The target is an anti-anti-sigma regulatory factor (an antagonist of an anti-sigma factor) from Gammaproteobacteria.

Target sequence: MSVETKSSTDGSVTISIRGQFDFGVVNQFRKAYEAHPQARSFCVDMRQTVRIDSSALGMLLNMRLYLGGNRAKIRIINCSNEIRKIFEIAKFEKSFIIESDADVL

Starting minibinder sequence: NEKEIKERMRELLEKLKGTQAFPYFKAYVDYFKEYIDDLSPEDKKKALEIADKTIKTYERYLQ

A model of the two together, with the target as the first chain:
């Protein structure tokens, strides 16, 4: 499991999660967005995310609270079908912008 | 059921106080309470299944 960050010139910060997104990376994930107080937006890239468990929901919600709640701009991209279903059941599209790699074709 | 899930959430929040997991579970619980009442019966059933798994997941972080 790993969490990596990359800053873009447009003021966005991409947080890439490889492996399992669960409470095992809670400190890495928290530090990834706390380290960029000047970011205009965040993108959570799940292209290499194999699995999440339900603790990831709380981690994403706490990130949103930290970044200002309704003012936070958080995209979640490249979710697998399995992961996207979890977000849909939790109605995360009301609080996050969820984009899927499955729409490429 | 919804009432049982809410009681288990309340009990787990109390047990998690002072642990690193508390703010994350609290964020989830607060979110759950805001959206659960507006769901269709079908969507509510699915949401309660995820809530049950979430409670069990966070129980692993007691102590």
């Amino acid at each position: 499991m790993s969490v990596e960050t990359k800053s873009s010139t447009d003021g966005s910060v991409t947080i890439s999660i490889r492996g399992q997104f669960d409470f095992g990376v809670v400190n890495q994930f928290r530090k990834a967005y706390e380290a960029h107080p000047q970011a205009r937006s965040f993108c959570v890239d799940m292209r290499q995310t194999v699995r999440i468990d339900s603790s990831a929901l709380g981690m994403l919600l706490n990130m949103r609270l930290y970044l200002g709640g309704n003012r936070a701009k958080i995209r979640i991209i490249n979710c697998s079908n399995e992961i996207r279903k979890i977000f849909e059941i939790a109605k995360f599209e009301k609080s996050f912008i969820i984009e899927s790699d499955a729409d490429v074709l | 059921n919804e009432k049982e899930i809410k009681e288990r959430m309340r009990e787990l929040l109390e047990k998690l106080k002072g642990t690193q997991a508390f703010p994350y579970f609290k964020a989830y619980v607060d979110y759950f309470k805001e959206y659960i009442d507006d769901l269709s019966p079908e969507d509510k059933k699915k949401a309660l299944e995820i809530a049950d798994k979430t409670i069990k997941t966070y129980e692993r972080y007691l102590q």

All structures and binding effects described here come from computation, and none is an experimental measurement.

Our first mutant puts Ala21→Met + Arg60→Asn + Tyr61→Arg into the starting binder, our initial template, and predicted binding is reduced. Binder positions 21 and 61 lie against target Phe23 both before and after, while position 60 makes no lasting contact. Methionine may crowd that ring, or arginine may suit it less well than tyrosine, but the contacts don't settle the matter.

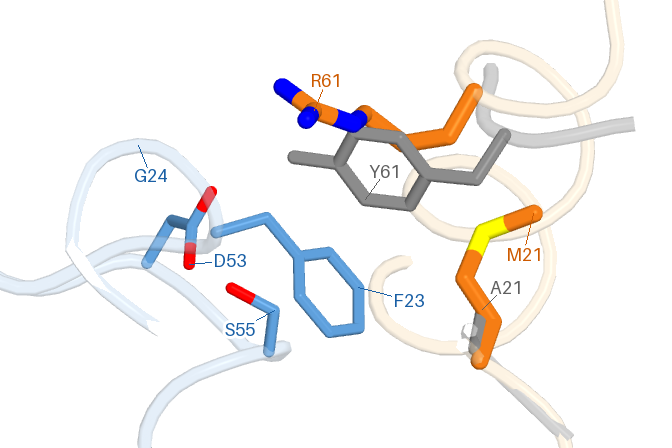
Tyr61→Arg and Ala21→Met near target Phe23, with old side chains in gray, new ones in orange and target residues in blue. Dashes in these pictures mark polar contacts in a single prediction; the text counts only contacts that most of the models share.

With Tyr28→Phe + Tyr31→Met + Lys46→Arg, predicted binding is sharply reduced. In the template, Tyr28 touches target Leu57 and Lys46 touches target Ile89. Binder Tyr31 rests on target Leu61, Ala90 and Phe92 and hydrogen-bonds to the target backbone. Methionine cannot reproduce that bonding, which may matter, but this mutant cannot be placed reliably, so its contacts are unknown.

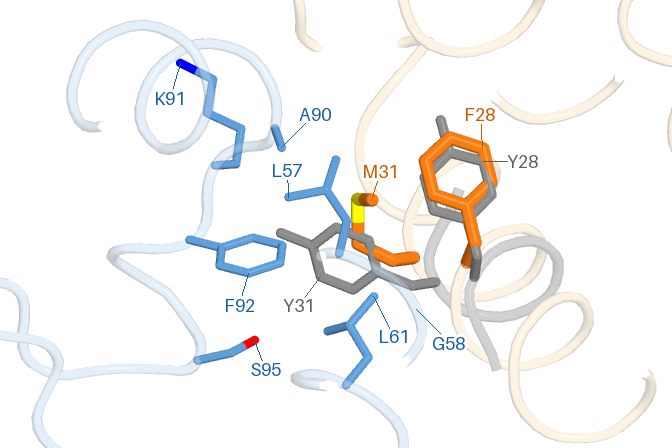
Tyr31→Met and Tyr28→Phe with target Leu57, Leu61, Ala90 and Phe92.

Pro23→Lys + Tyr31→Thr + Tyr35→Arg, all in the binder's second helix, reduces predicted binding. Of the contacts at position 31, the short threonine keeps only target Leu61. Arg35 finds new hydrogen bonds but sits close to target Arg64, while Lys23 approaches target Arg30. Lost packing and repulsion between positive charges are both plausible costs.

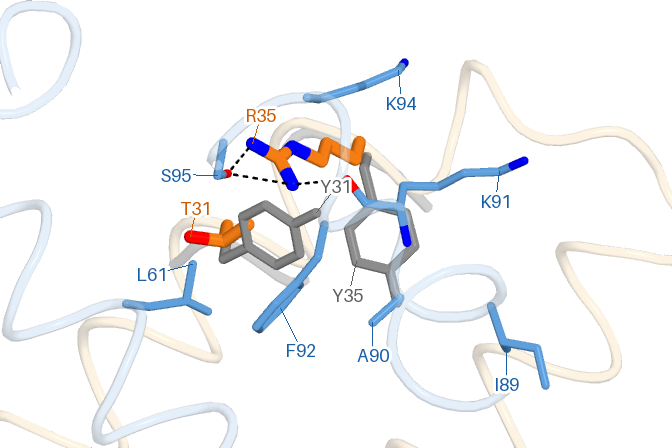
Tyr35→Arg and Tyr31→Thr with target Leu61, Lys91, Lys94 and Ser95.

Next comes Tyr24→Phe + Tyr31→Phe + Tyr58→Arg, for which predicted binding is reduced. The binder settles in a different orientation. Position 24 leaves the surface around target Phe23 for Arg64 and Ser95, position 31 shifts toward target Ser54 and Leu57, and position 58 loses target Ser55. The tyrosines may collectively help fix the original arrangement.

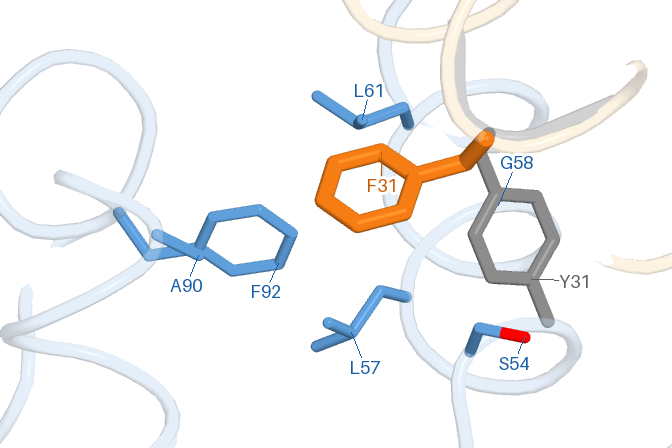
Tyr31→Phe near target Ser54, Leu57 and Leu61, with the old binder overlaid on the new pose.

Tyr24→Ala on its own reduces predicted binding. From the second helix, the tyrosine spans target Phe23, Val26, Gly58, Met59 and Asn62, whereas alanine reaches only Gly58 and Met59. A glycine leaves room on a helix surface, and a large ring probably fills that space much better than a methyl group.

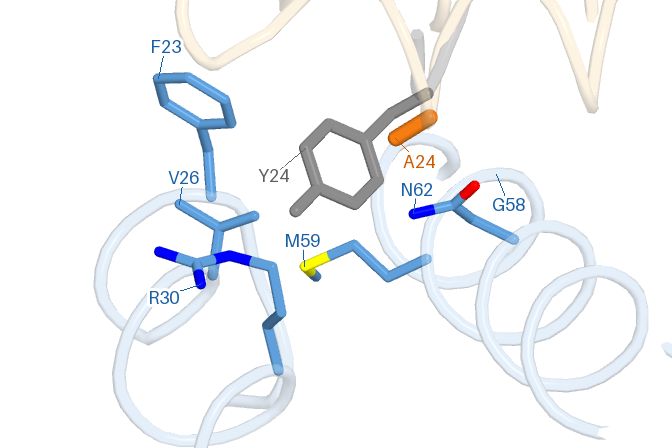
Tyr24→Ala with target Phe23, Val26, Gly58, Met59 and Asn62.

Leu39→Ile, in a binder loop, leaves predicted binding essentially unchanged. Either isomer leans on target Lys91, so the branching seems to matter little. Elsewhere, binder Thr54 gains a backbone hydrogen bond with target Ser54, and binder Tyr31 loses its packing against target Ala90. We keep leucine.

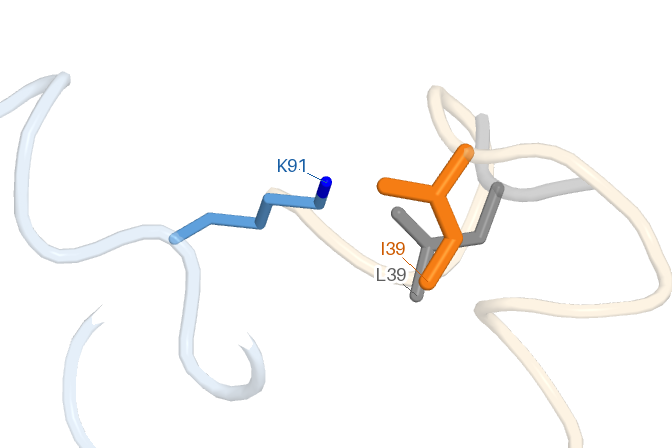
Leu39→Ile beside target Lys91.

For Tyr31→His + Tyr35→Ile + Thr57→Asn, predicted binding is improved. His31 preserves the contacts with target Leu61 and Phe92 and the hydrogen bond to the Ala90 backbone. Ile35 keeps target Lys91 but lets go of Ala90. In the third helix, Asn57 trades packing against target Ser55 for hydrogen bonds to Asp53 and Ser54. This comparison alone cannot divide the credit, and all three mutations enter the template.

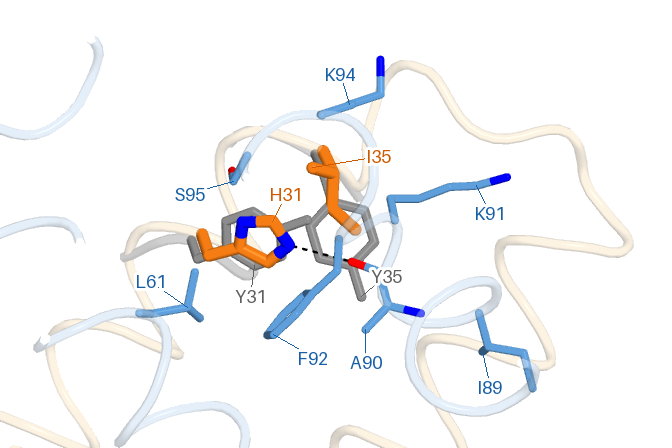
Tyr31→His and Tyr35→Ile with target Leu61, Ala90, Lys91 and Phe92.

Now take the reversal His31→Tyr: predicted binding is reduced. Both rings touch target Leu61 and Phe92 and bond to the Ala90 backbone, and tyrosine even adds a bond to the Lys91 backbone. So histidine is preferred here for a reason the contacts don't reveal. Perhaps its smaller ring fits more comfortably.

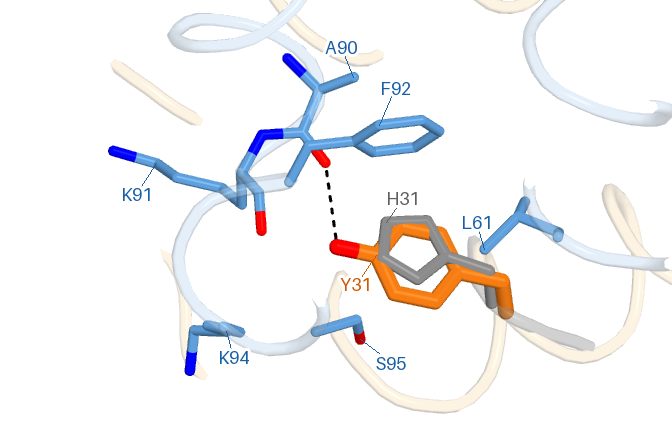
His31→Tyr with target Leu61, Ala90, Lys91 and Phe92.

Ala27→Met + Tyr28→Val + Tyr61→Met gives reduced predicted binding. Met27 meets target Leu61 and Asn62, just as alanine does. Val28 keeps target Leu57 but exchanges Leu61 for Ser54, and Met61 only grazes target Phe23. Some packing appears elsewhere, but the salt bridge to target Lys91 and hydrogen bonds to Ser54 and Ser55 disappear, suggesting that redistributed bulk alters how the helices sit.

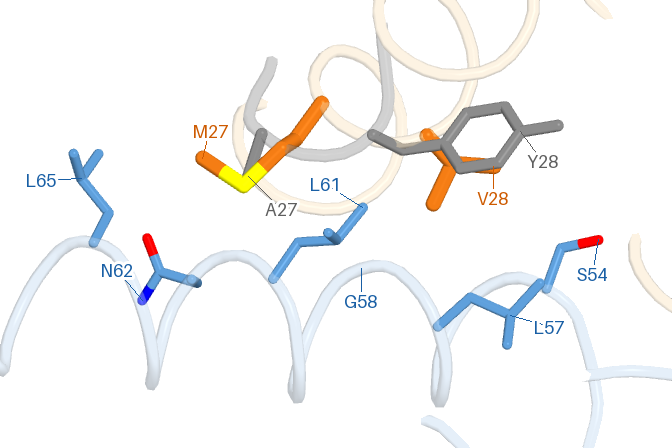
Ala27→Met and Tyr28→Val with target Ser54, Leu57, Leu61 and Asn62.

Ile50→Leu, in the third helix, improves predicted binding. Isoleucine touches only target Ile89, while leucine also reaches Leu57, Ile86 and Ala90, and binder Thr54 regains its packing against target Ser54. Moving the branch one carbon outward apparently lets the same atoms fill this hydrophobic patch more fully. Leu50 joins the template.

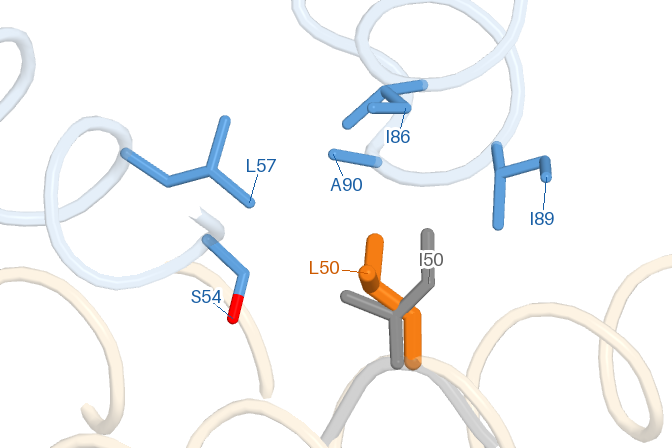
Ile50→Leu with target Leu57, Ile86, Ile89 and Ala90.

After Asn57→Thr, predicted binding is about the same. Hydrogen bonds to target Asp53 and Ser54 give way to contact with Ser55. Surface hydrogen bonds compete with water, which may explain why these seem worth so little. The template keeps asparagine.

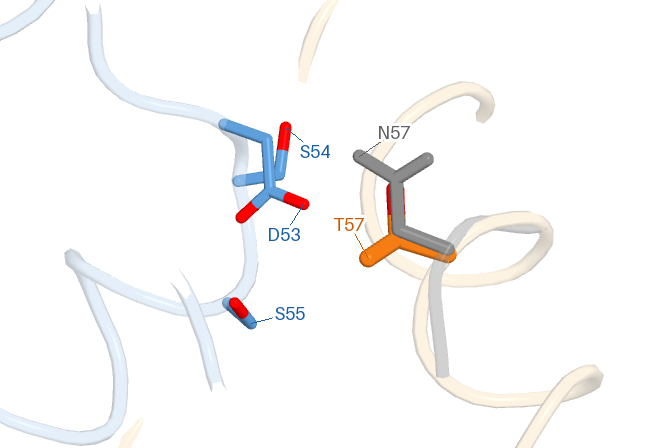
Asn57→Thr beside target Asp53, Ser54 and Ser55.

Arg60→Lys leaves predicted binding effectively unchanged. In this template the arginine forms a salt bridge from the third helix to target Asp53, which lysine hardly reaches. That bridge appears dispensable, though with nothing gained, arginine stays.

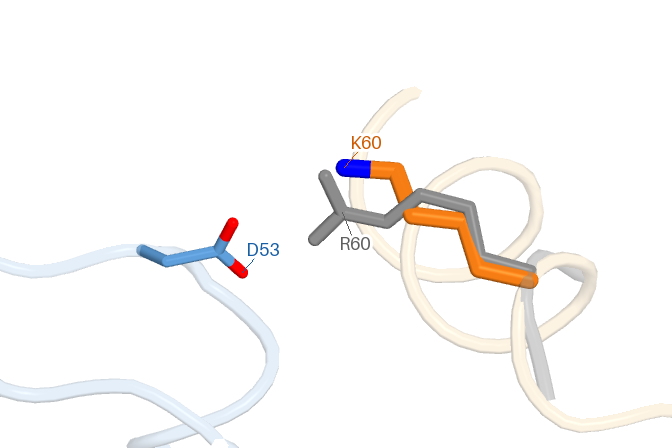
Arg60→Lys beside target Asp53.

When we make Gln20→Tyr + Ala21→Glu + Thr54→His, predicted binding is greatly reduced. Position 20 swaps its hydrogen bond to target Asn27 for contact with Phe23, and Glu21 places a charge against that same nonpolar ring. His54 still bonds to target Ser54 and extends to Leu57, while binder Leu50 loses target Leu57 and Ile86. The histidine may be displacing its neighbor, although the glutamate is also a reasonable suspect.

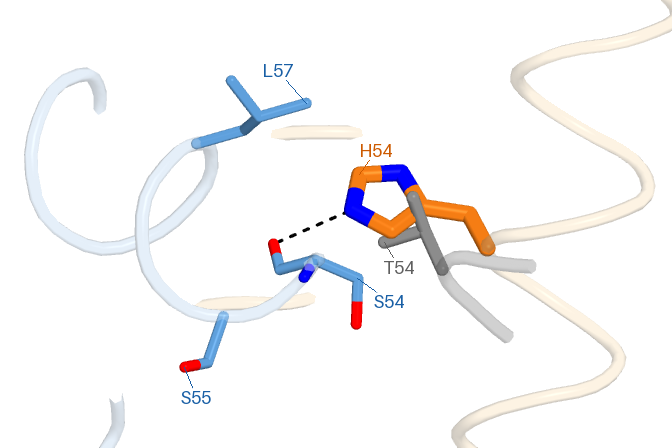
Thr54→His with target Ser54, Ser55 and Leu57.

Gln20→Glu + Asn57→Ala + Tyr58→Phe makes no appreciable difference to predicted binding. Glu20 maintains the hydrogen bond to target Asn27. Ala57 gives up the bonds to target Asp53 and Ser54, and Phe58 stays against target Ser55 while losing its backbone bond and the contact with Phe23. These third-helix hydrogen bonds again look optional. The template stands.

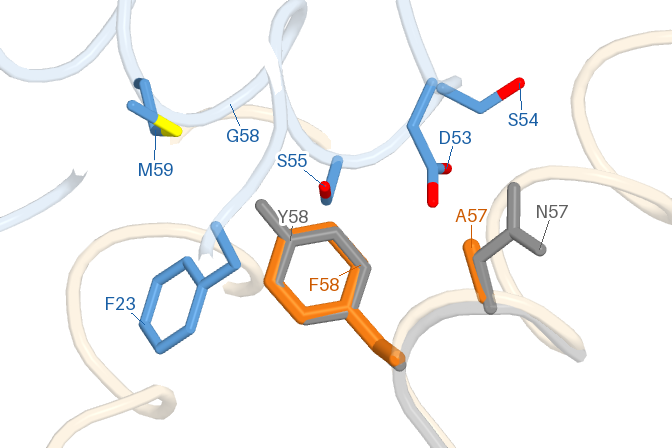
Tyr58→Phe and Asn57→Ala with target Phe23, Asp53, Ser54 and Ser55.

With Tyr28→Phe + Leu39→Phe + Leu50→His, predicted binding is strongly reduced. Phe28 loses target Leu57 and only brushes Leu61, while Phe39 remains on target Lys91. His50 retains target Leu57 and Ile89 but loses Ile86 and Ala90. A polar ring in this hydrophobic patch is probably costly, though we cannot separate that from the looser packing at position 28.

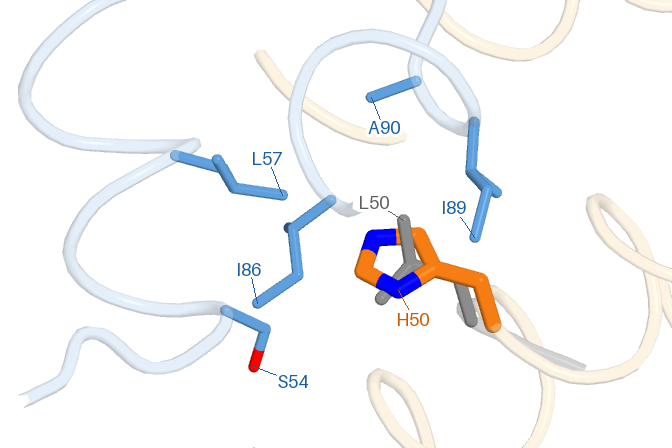
Leu50→His with target Leu57, Ile86, Ile89 and Ala90.

The mutant Asp43→Glu + Asn57→Thr + Tyr61→Met shows improved predicted binding. Glu43 keeps the salt bridge to target Lys91, Thr57 bonds to target Ser54 but not Asp53, and Met61 takes over the contact with target Phe23. Binder Tyr58 loses its bond to the target backbone. Since Asn57→Thr alone is neutral, the longer acid or the flexible methionine may be responsible, but the contacts show no obvious gain. This becomes the template.

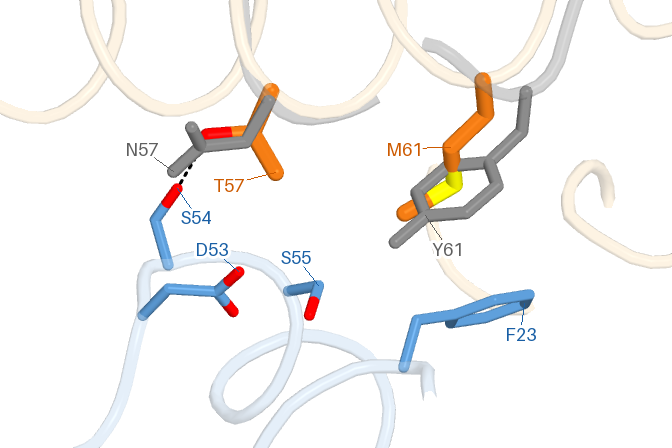
Asn57→Thr and Tyr61→Met with target Phe23, Asp53, Ser54 and Ser55.

For Asp30→Glu + Lys46→Asn + Leu50→Ile, predicted binding is roughly unchanged. Glu30 just skims target Leu65, and Asn46 keeps the contact with target Ile89. Ile50 again reaches only that isoleucine, yet the earlier advantage of leucine doesn't show. Binder Thr57 and Tyr58 regain interactions with target Ser55, which might compensate. None of these mutations is kept.

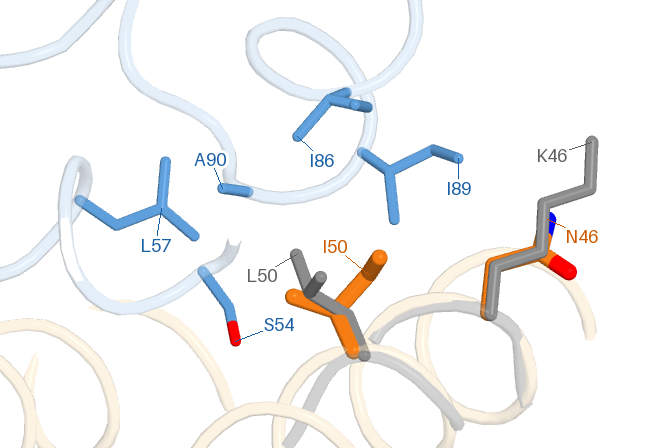
Leu50→Ile and Lys46→Asn with target Leu57, Ile86, Ile89 and Ala90.

Tyr28→Phe + Leu39→Phe + Tyr58→Ile reduces predicted binding by a wide margin. Phe28 holds target Leu57 but loses Leu61, Phe39 still meets target Lys91, and Ile58 loses target Ser55 without finding another partner. Binder Leu50 also slips off target Ile86. Poorer packing from both helices is a likely explanation.

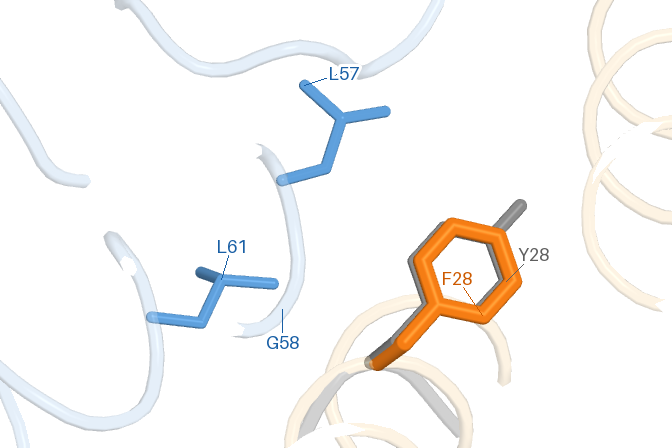
Tyr28→Phe with target Leu57, Gly58 and Leu61.

With Gln20→Ser, predicted binding is much the same. The short serine loses the hydrogen bond to target Asn27 and most of the contact with Phe23, suggesting that this loop position contributes little. Glutamine stays.

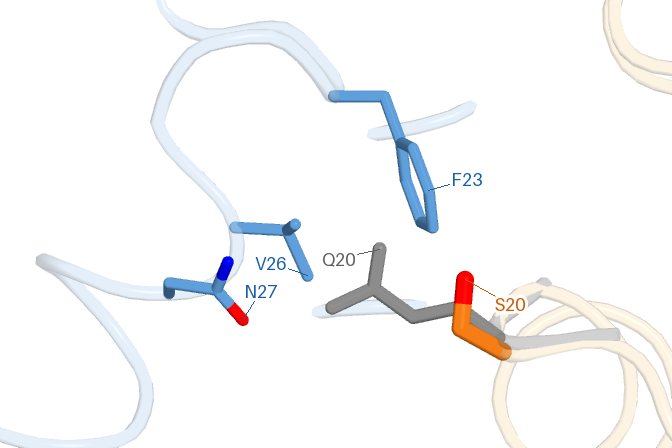
Gln20→Ser with target Phe23, Val26 and Asn27.

The best design, then, carries Tyr31→His + Tyr35→Ile + Asp43→Glu + Ile50→Leu + Tyr61→Met, with position 57 back at threonine. Its predicted binding is greatly improved over the start, and its interface is modelled with confidence.

Final sequence: NEKEIKERMRELLEKLKGTQAFPYFKAYVDHFKEIIDDLSPEEKKKALELADKTIKTYERMLQ

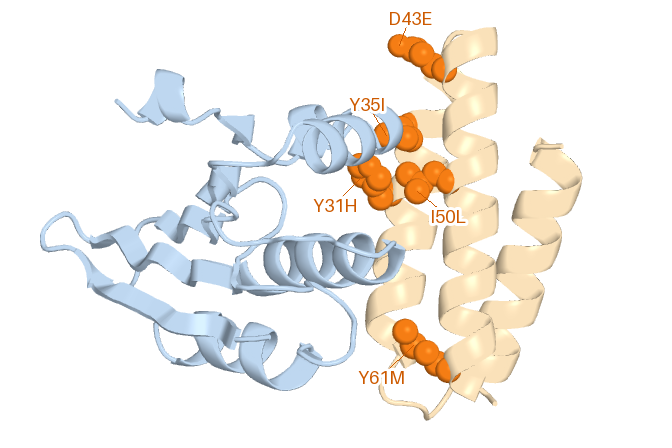
The whole final complex, with the target in pale blue, the binder in pale orange and side chains that differ from the start as orange spheres.

So what does this target want? The predictions favor two binder helices covering a largely hydrophobic surface, and single mutations give the clearest evidence at three positions. Position 24 favors a large ring, tyrosine, over target Phe23, Gly58 and Met59. Position 31 favors histidine over tyrosine against target Leu61, Phe92 and the Ala90 backbone. Position 50 favors leucine among target Leu57, Ile86, Ile89 and Ala90, although isoleucine is tolerated in one combination.

With less certainty, because these mutations come in groups, the predictions favor tyrosine at binder position 28, an aromatic ring at 58, small side chains at 21, 27 and 54, Ile35 and Glu43 beside target Lys91, and Met61 on target Phe23. Hydrogen bonds from binder positions 20 and 57, and the salt bridge from 60, appear expendable.

The models suggest avoiding charges against target Phe23, positive residues near target Arg30 and Arg64, and a polar ring at binder position 50. Tyr28→Phe also calls for caution: it is never tested alone, but every mutant carrying it has greatly reduced predicted binding. Overall, the predictions reward well-fitting side chains more consistently than extra hydrogen bonds.